The target is a BON domain-containing protein from Actinomycetes.

Target sequence: MPEATYQVRVSGVIPDELLAELHDLTVSVEPPETVLHGSLPDQSAVVGLISRIHGLGLRLIEVRRLPAPEGPGGF

Starting nanobody, numbered sequentially along the chain: QLQLVESGGGLVQAGGSMRLSCAASGFTANMEVGWHRQAPGKQRELVAKIRLVTTYYDDSVKGRFTISRDNTKNTVYLQMNSLKVEDTAVYYCAAKETGYHASIIYWGQGTQVTVSS

Predicted starting complex, target first:
Amino acid sequence: MPEATYQVRVSGVIPDELLAELHDLTVSVEPPETVLHGSLPDQSAVVGLISRIHGLGLRLIEVRRLPAPEGPGGF
Amino acid sequence: QLQLVESGGGLVQAGGSMRLSCAASGFTANMEVGWHRQAPGKQRELVAKIRLVTTYYDDSVKGRFTISRDNTKNTVYLQMNSLKVEDTAVYYCAAKETGYHASIIYWGQGTQVTVSS
Repeated sequence: MPEATYQVRVSGVIPDELLAELHDLTVSVEPPETVLHGSLPDQSAVVGLISRIHGLGLRLIEVRRLPAPEGPGGF
Repeated sequence: QLQLVESGGGLVQAGGSMRLSCAASGFTANMEVGWHRQAPGKQRELVAKIRLVTTYYDDSVKGRFTISRDNTKNTVYLQMNSLKVEDTAVYYCAAKETGYHASIIYWGQGTQVTVSS
């Protein structure tokens, strides 16, 4: 699978442990949820992210693959 | 964890004015803070942002809206003048934190602005 844009929505707050591991993603804090979005290089990276979220006891709400990059156009 | 609360929205007639406030639990000096809006059926769009003394405005609001920041009150304002019906939207305050490898953006809950003709 080629590089693609994903949205991963979790309930609550991302702990610093996971936040420190994230690179080149945007973390949108929208209480009571947090959305991780950005480009991931392949399916293994997606599975790895989901596994880390689960392993930290975070409540996964949604994983979406987006058809095209939807960058905010600049903050 | 930064918390943002918007206030000041409501109903206003076209041509009128309104000031939105975004109160924060604490802004760092270099934090970029902005206002976004989302009209029904449309995507959220950037309206204005401020970092230090530098401001940005979307072309649709230039000359009518003014963003300002009061660091002593941890509050950012959006003064909206000459309001038009197309300015009707939910307005969200957002703040972007730096210092992580990922970009972290904190969002408020939004405040409704309705401009009637």

All structures and outcomes here are computed predictions, and none has been checked by experiment.

Problem: Ser103 to Thr in the binder's CDR3: good idea or bad idea for binding?

Solution: Neither, really; predicted binding holds steady. Ser103 rests against target Thr26 and forms backbone hydrogen bonds with target Leu25 and Val27. Threonine keeps these except the Leu25 bond, while binder Tyr100 loses target Leu19 and binder Trp107 loses target Ser28. The contacts do not explain why these losses cost so little. The starting design remains the incumbent, the best design so far.

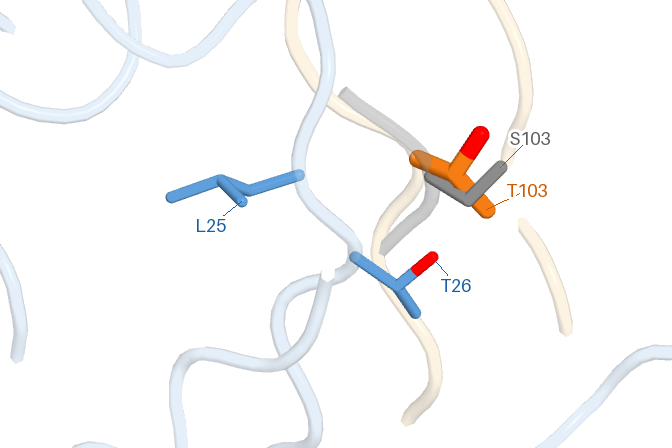
Ser103 to Thr beside target Leu25 and Thr26, with the old side chain gray, the new one orange and target residues blue. These views use one predicted model apiece and draw its polar contacts as dashes; the text counts only contacts that most of the models share.

Problem: Should I expect His101 to Tyr, in CDR3, to boost binding?

Solution: No, expect a steep decline. Binder His101 lies against target His23, whereas the tyrosine variant cannot be placed reliably on the target. The larger ring may fit poorly, but there are no dependable contacts to confirm this. Histidine stays.

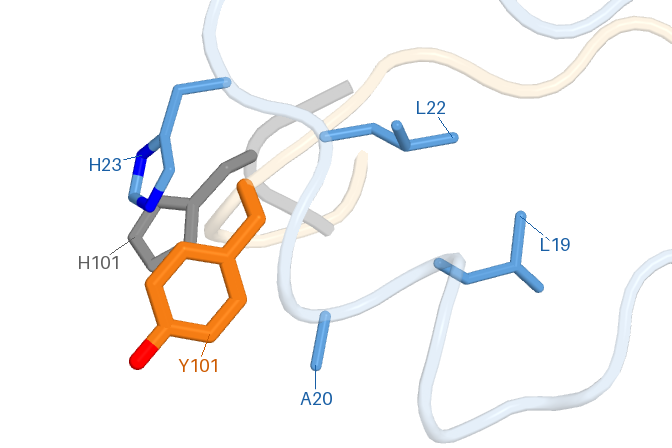
His101 to Tyr, with target Leu19, Ala20, Leu22 and His23.

Problem: Does Glu32 to Lys, in CDR1, strengthen the binder's hold on the target?

Solution: No, predicted binding gets far weaker. Glu32 meets the target's terminal Phe75, as do binder Lys49 and Lys96. Another positive charge might upset that cluster, though the variant yields no trustworthy bound structure to inspect. The mutation is dropped.

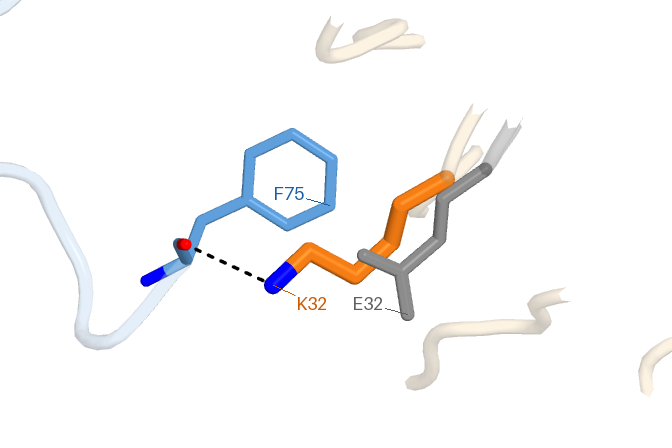
Glu32 to Lys, with target Phe75.

Problem: Is Gly99 to Arg, in CDR3, an upgrade over the incumbent?

Solution: Yes, it is a predicted upgrade. Glycine makes no lasting contact, while arginine forms a salt bridge with target Asp16 and leans on target Leu19. Its charged tip and long stem probably suit this helix, where acidic and hydrophobic residues sit together.

Elsewhere, binder Gln1 gains target Val29, binder Tyr100 gains target Ala20, and binder His101 adds a backbone hydrogen bond to target Asp24, although contacts with target Leu22 and Ser28 fade. The Arg99 design becomes the incumbent.

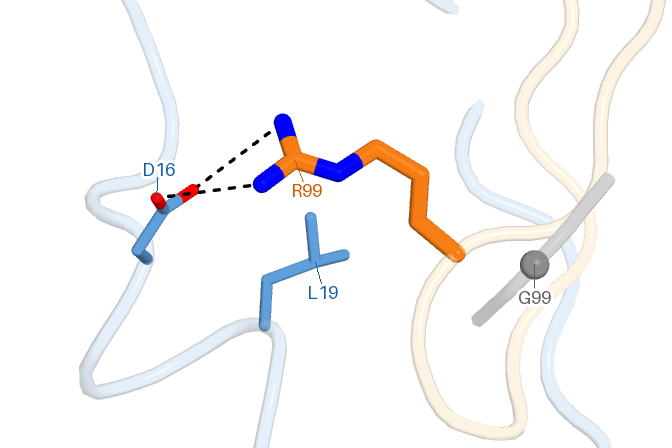
Gly99 to Arg, with target Asp16 and Leu19.

Problem: Does Ile105 to Thr, in CDR3, weaken the interaction?

Solution: Yes, the modelled interaction weakens. Both residues make backbone hydrogen bonds with target Val27 and Val29, but threonine gives up isoleucine's packing against target Thr26 and Phe75, probably because it is smaller and more polar. Other binder residues gain hydrogen bonds to target Asp16 and Ser28 but lose those to target Asp24 and Leu25. Isoleucine stays.

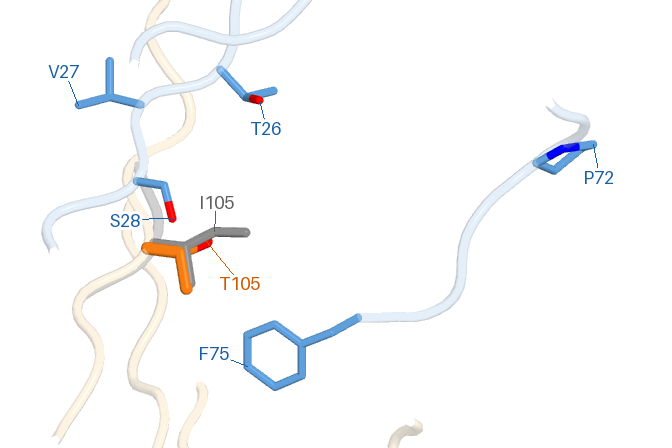
Ile105 to Thr, with target Thr26, Val27, Ser28 and Phe75.

Problem: What verdict would you give Glu32 to Gly in the binder?

Solution: Unfavourable; predicted binding goes down. Glutamate sits against target Phe75, which glycine only grazes. Removing the side chain seems to take away part of the ring's resting surface, and the incumbent stands.

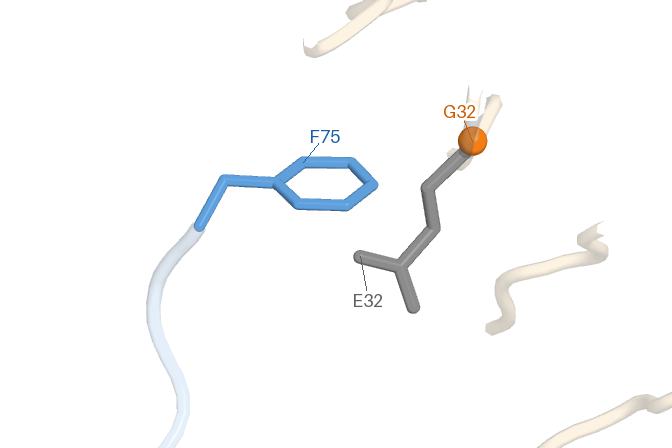
Glu32 to Gly, with target Phe75.

Problem: Ala102 to Tyr, in CDR3: good idea or bad idea?

Solution: Bad idea; computed binding drops. Alanine only brushes a hydrophobic patch of target Leu19, Leu22, Leu25 and Val27. Tyrosine reaches Leu19 and Leu22 properly, but binder Arg99 loses its salt bridge, and binder Tyr100 and Gln1 lose target Leu19 and Val29 respectively. The bulky ring may gain its contacts by displacing its neighbours. It is not kept.

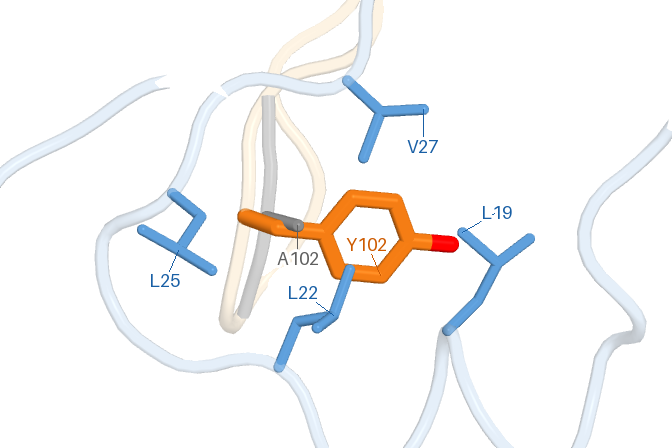
Ala102 to Tyr, with target Leu19, Leu22, Leu25 and Val27.

Problem: Should I expect a boost from the binder mutations Glu32 to Tyr and Ile105 to Val together?

Solution: No, expect a decline. Tyr32 touches target Phe75 as glutamate does. Val105 keeps the backbone bonds and the Phe75 contact but no longer reaches target Thr26. That lost packing may matter, although this trial cannot separate the mutations. Neither is carried forward.

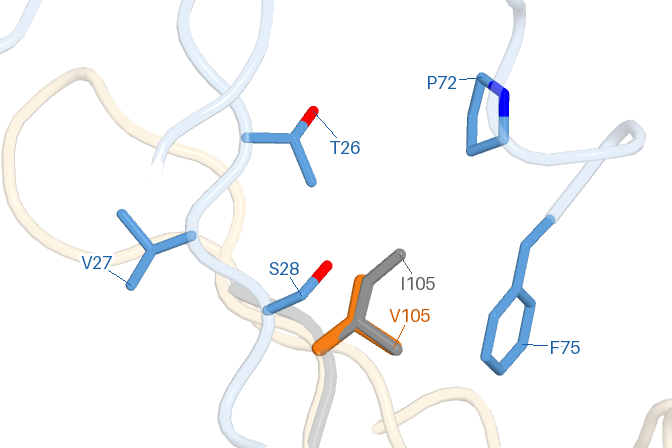
Ile105 to Val, with target Thr26, Val27, Ser28 and Phe75.

Problem: Does Tyr100 to Gly, in CDR3, strengthen the binder's grip?

Solution: No, the predicted grip gets weaker. Tyrosine covers Leu19 and Ala20 on the target helix, and glycine keeps no consistent contact. The likely cost is lost hydrophobic packing, perhaps along with a floppier loop. Tyrosine stays.

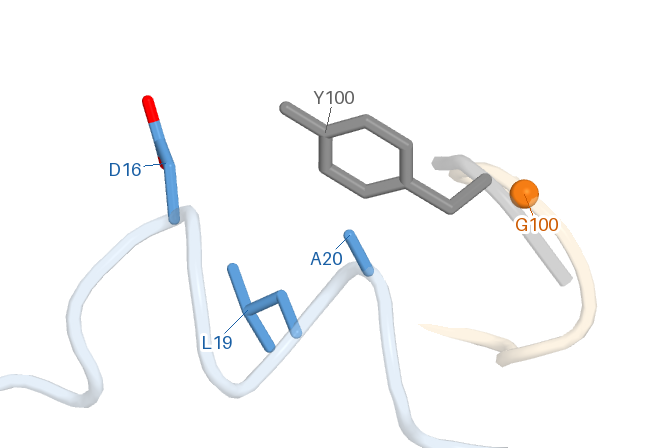
Tyr100 to Gly, with target Asp16, Leu19 and Ala20.

Problem: Is Lys49 to Trp in CDR2, combined with Ile105 to His in CDR3, an upgrade over the incumbent?

Solution: No, it is a large predicted downgrade. Lys49 and Ile105 both touch target Phe75, and neither replacement does. Trp49 finds no stable partner on the target, while His105 retains target Thr26 and the backbone bonds. Poorer enclosure of Phe75 is a plausible cause, but neither mutation can be blamed alone. Both are discarded.

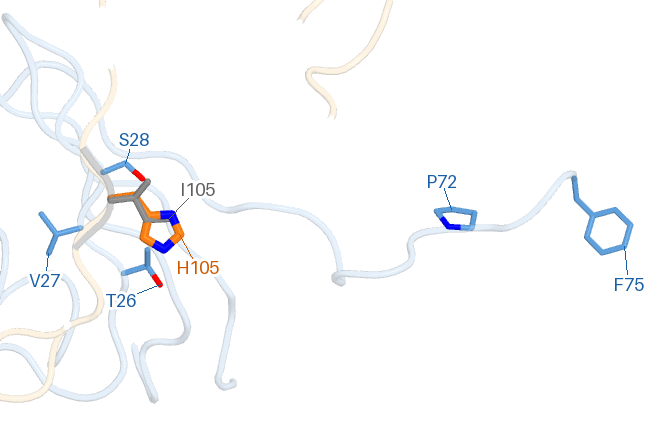
Ile105 to His, with target Thr26, Val27, Ser28 and Phe75.

Problem: Does Arg99 to Lys in the binder weaken the interaction?

Solution: No, the modelled interaction is essentially unaffected. Lysine preserves the salt bridge to target Asp16 but loses the contact with target Leu19, and binder Tyr100 gains a hydrogen bond to Asp16. This suggests that positive charge matters more here than exact shape. The incumbent keeps arginine.

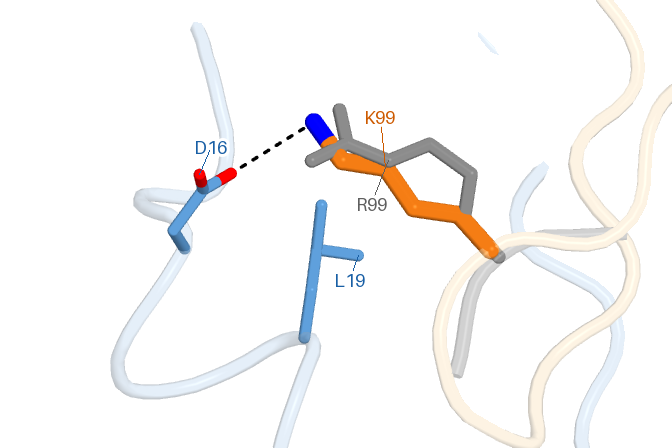
Arg99 to Lys, with target Asp16 and Leu19.

Problem: What is the verdict on Tyr106 to Arg, in CDR3?

Solution: Unfavourable; computed binding goes down. Either side chain touches target Val29, but with arginine, binder Gln1 loses that valine and binder Ile104 loses target Val27. Binder Trp107 does gain a hydrogen bond to target Ser28. An aromatic ring probably supports this hydrophobic cluster better than a flexible, charged chain. Tyrosine is retained.

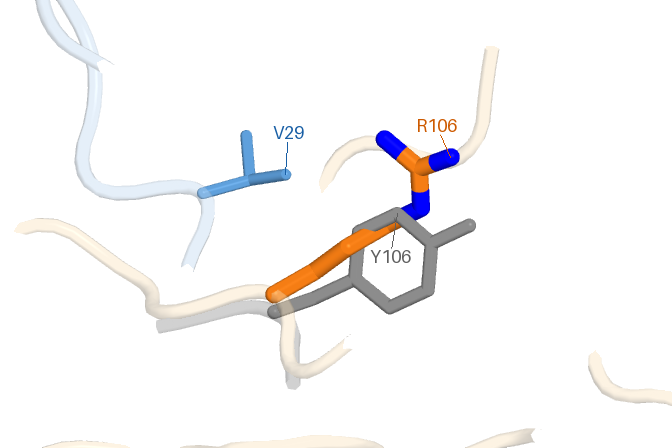
Tyr106 to Arg, with target Val29.

Problem: Ser103 to Thr, now in the binder carrying Arg99: good idea or bad idea?

Solution: Good idea; predicted affinity rises. This time threonine keeps the backbone bonds to both target Leu25 and Val27, along with the Thr26 contact, and binder Tyr100 gains a hydrogen bond to target Asp16. Threonine's branched side chain favours an extended backbone, which may steady the pairing with the target strand. A mutation that is neutral in one setting can thus help in another. Thr103 joins Arg99 in the incumbent.

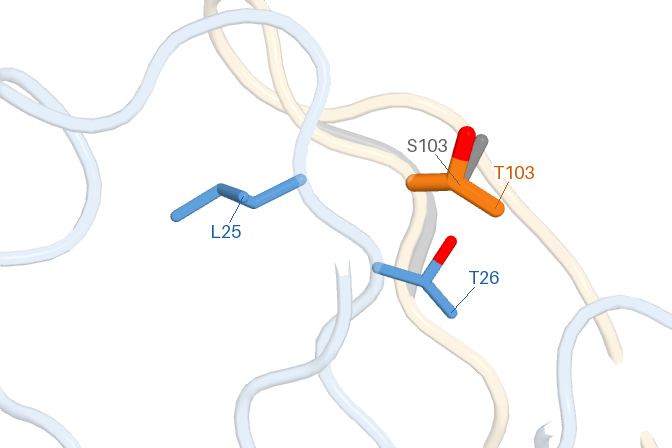
Ser103 to Thr, with target Leu25 and Thr26.

Problem: Should I expect His101 to Thr in the binder to boost binding?

Solution: No, expect it to fall. Threonine keeps the backbone bond with target Asp24 and adds a hydrogen bond to the backbone of target Leu22, but it gives up histidine's contact with target His23. That packing appears to be worth more than the new bond, and histidine stays.

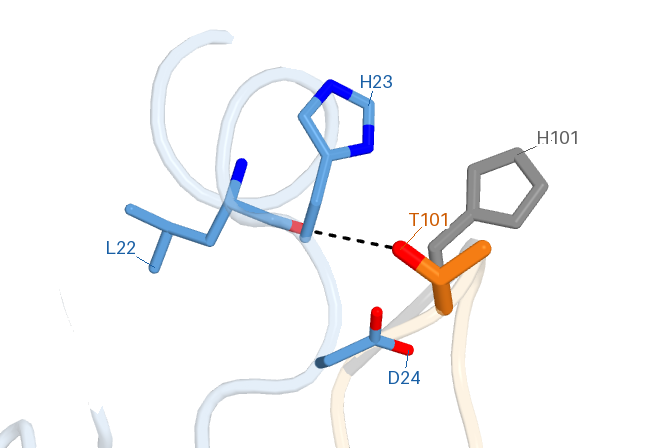
His101 to Thr, with target Leu22, His23 and Asp24.

Problem: Do Arg51 to His in CDR2 and Ala102 to Val in CDR3 together strengthen the binder's hold?

Solution: Yes, they strengthen predicted binding. Position 51 has no persistent target contact before or after. Valine settles against target Leu22, Leu25 and Val27, which alanine only skims, although binder Ile104 loses target Leu19. Valine plausibly fills the patch without the disruption seen with tyrosine, but the trial does not isolate its contribution. Both mutations enter the incumbent.

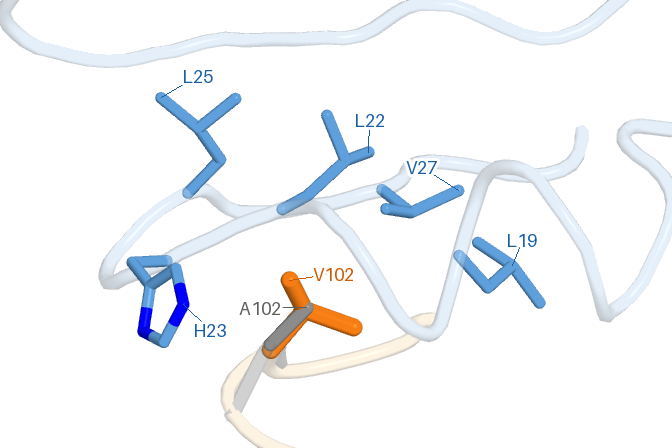
Ala102 to Val, with target Leu19, Leu22, Leu25 and Val27.

Problem: Is Tyr100 to Ile in the binder an upgrade over the incumbent?

Solution: No, it is a severe predicted downgrade. Tyrosine hydrogen-bonds to target Asp16 and lies across Asp16, Leu19 and Ala20, while isoleucine holds none of them. Binder Arg99 also loses its salt bridge, and binder Val102 loses target Leu25 and Val27, despite new contacts elsewhere with target His23 and Phe75. Hydrophobicity alone seems insufficient without tyrosine's reach and hydroxyl. The mutation is rejected.

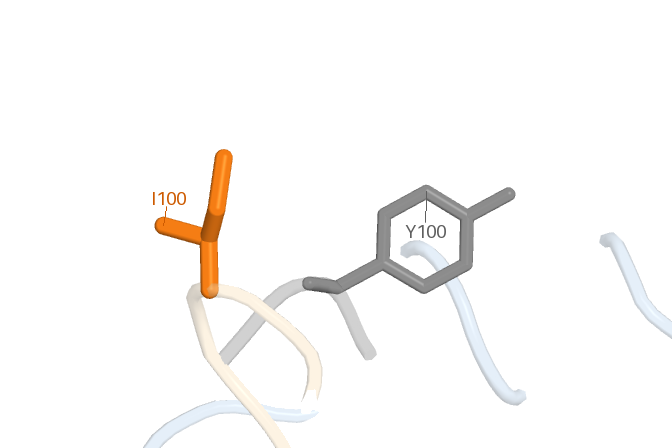
Tyr100 to Ile, with the old binder laid onto the new pose and no target residue drawn.

Problem: Does Ile105 to Arg in the binder weaken the interaction?

Solution: Yes, the computed interaction weakens greatly. The backbone bonds to target Val27 and Val29 survive, but the packing against target Thr26 disappears. A long, charged side chain probably sits poorly here, and backbone pairing alone does not seem to be enough. Isoleucine stays.

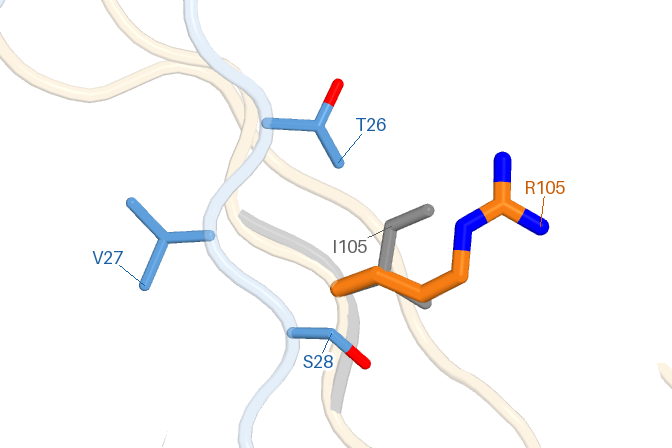
Ile105 to Arg, with target Thr26, Val27 and Ser28.

Problem: What verdict would you give Ile104 to Trp together with Tyr106 to Gly, both in CDR3?

Solution: Strongly unfavourable; predicted binding falls sharply. In the incumbent, Ile104 meets target Val27 and Tyr106 meets target Val29. The variant has no reliable bound arrangement, so crowding by tryptophan and lost support from glycine are only guesses, and their effects cannot be separated. Neither is kept.

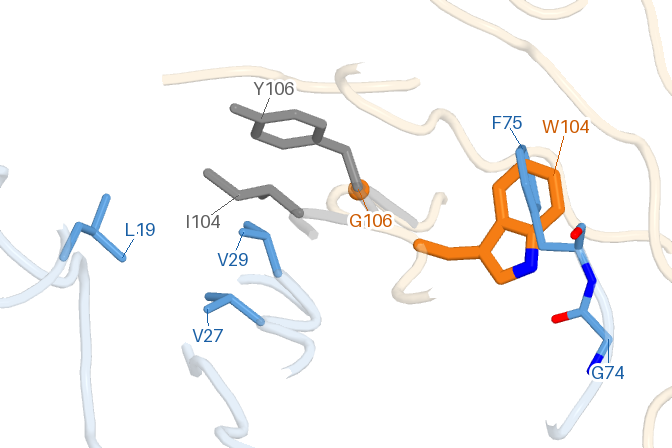
Ile104 to Trp and Tyr106 to Gly, laid onto the earlier design's pose, with target Leu19, Val27, Val29 and Phe75.

Problem: Ile104 to Leu in the binder: good idea or bad idea?

Solution: Neither; modelled binding stays about level. Leucine rests on target Val27 just as isoleucine does, and binder Lys49 gains a hydrogen bond to the backbone of target Phe75. The site appears to tolerate a differently branched hydrophobic side chain of the same size. The incumbent keeps isoleucine.

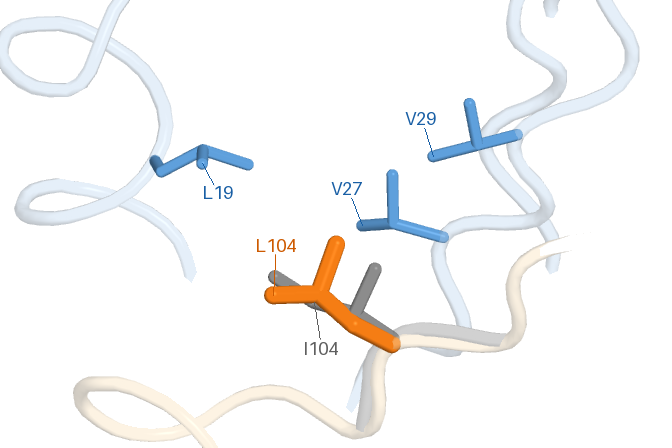
Ile104 to Leu, with target Leu19, Val27 and Val29.

The best design overall carries Arg51 to His, Gly99 to Arg, Ala102 to Val and Ser103 to Thr. It is predicted to bind far better than the starting nanobody, and its interface is modelled with confidence.

Final sequence: QLQLVESGGGLVQAGGSMRLSCAASGFTANMEVGWHRQAPGKQRELVAKIHLVTTYYDDSVKGRFTISRDNTKNTVYLQMNSLKVEDTAVYYCAAKETRYHVTIIYWGQGTQVTVSS

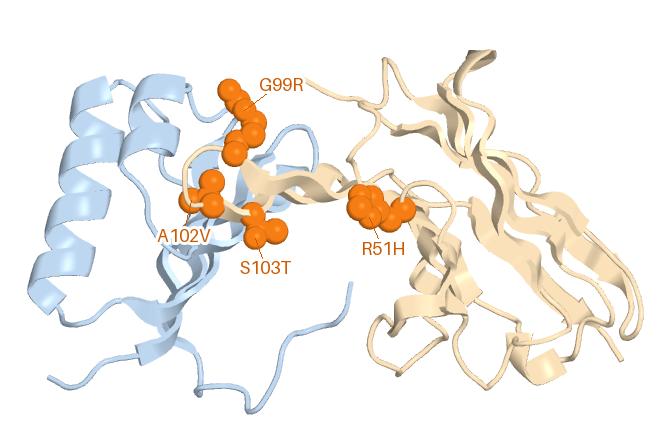
The whole final complex, with the target pale blue, the binder pale orange and the side chains that differ from the start as orange spheres.

The predictions favour a binder whose CDR3 runs alongside the target's strand, with binder residues 101, 103, 105 and the adjoining Trp107 making backbone hydrogen bonds to the target between Asp24 and Val29. Along this stretch of the binder they favour histidine at 101, threonine at 103 once Arg99 is present, isoleucine or leucine at 104, isoleucine at 105 and tyrosine at 106. A compact hydrophobic residue appears to suit 102, though valine's gain comes only in company with His51.

At the target helix, they favour a positive charge at binder position 99 to meet target Asp16, and tyrosine at 100 to cover target Leu19 and Ala20. Around target Phe75, they favour keeping binder Glu32. The changes to avoid are large rings at 101 or 102, loss of the ring at 100, polar or charged replacements at 105, and positive charge at 32 or 106. A new contact is not expected to help much if it costs the packing or salt bridge beside it.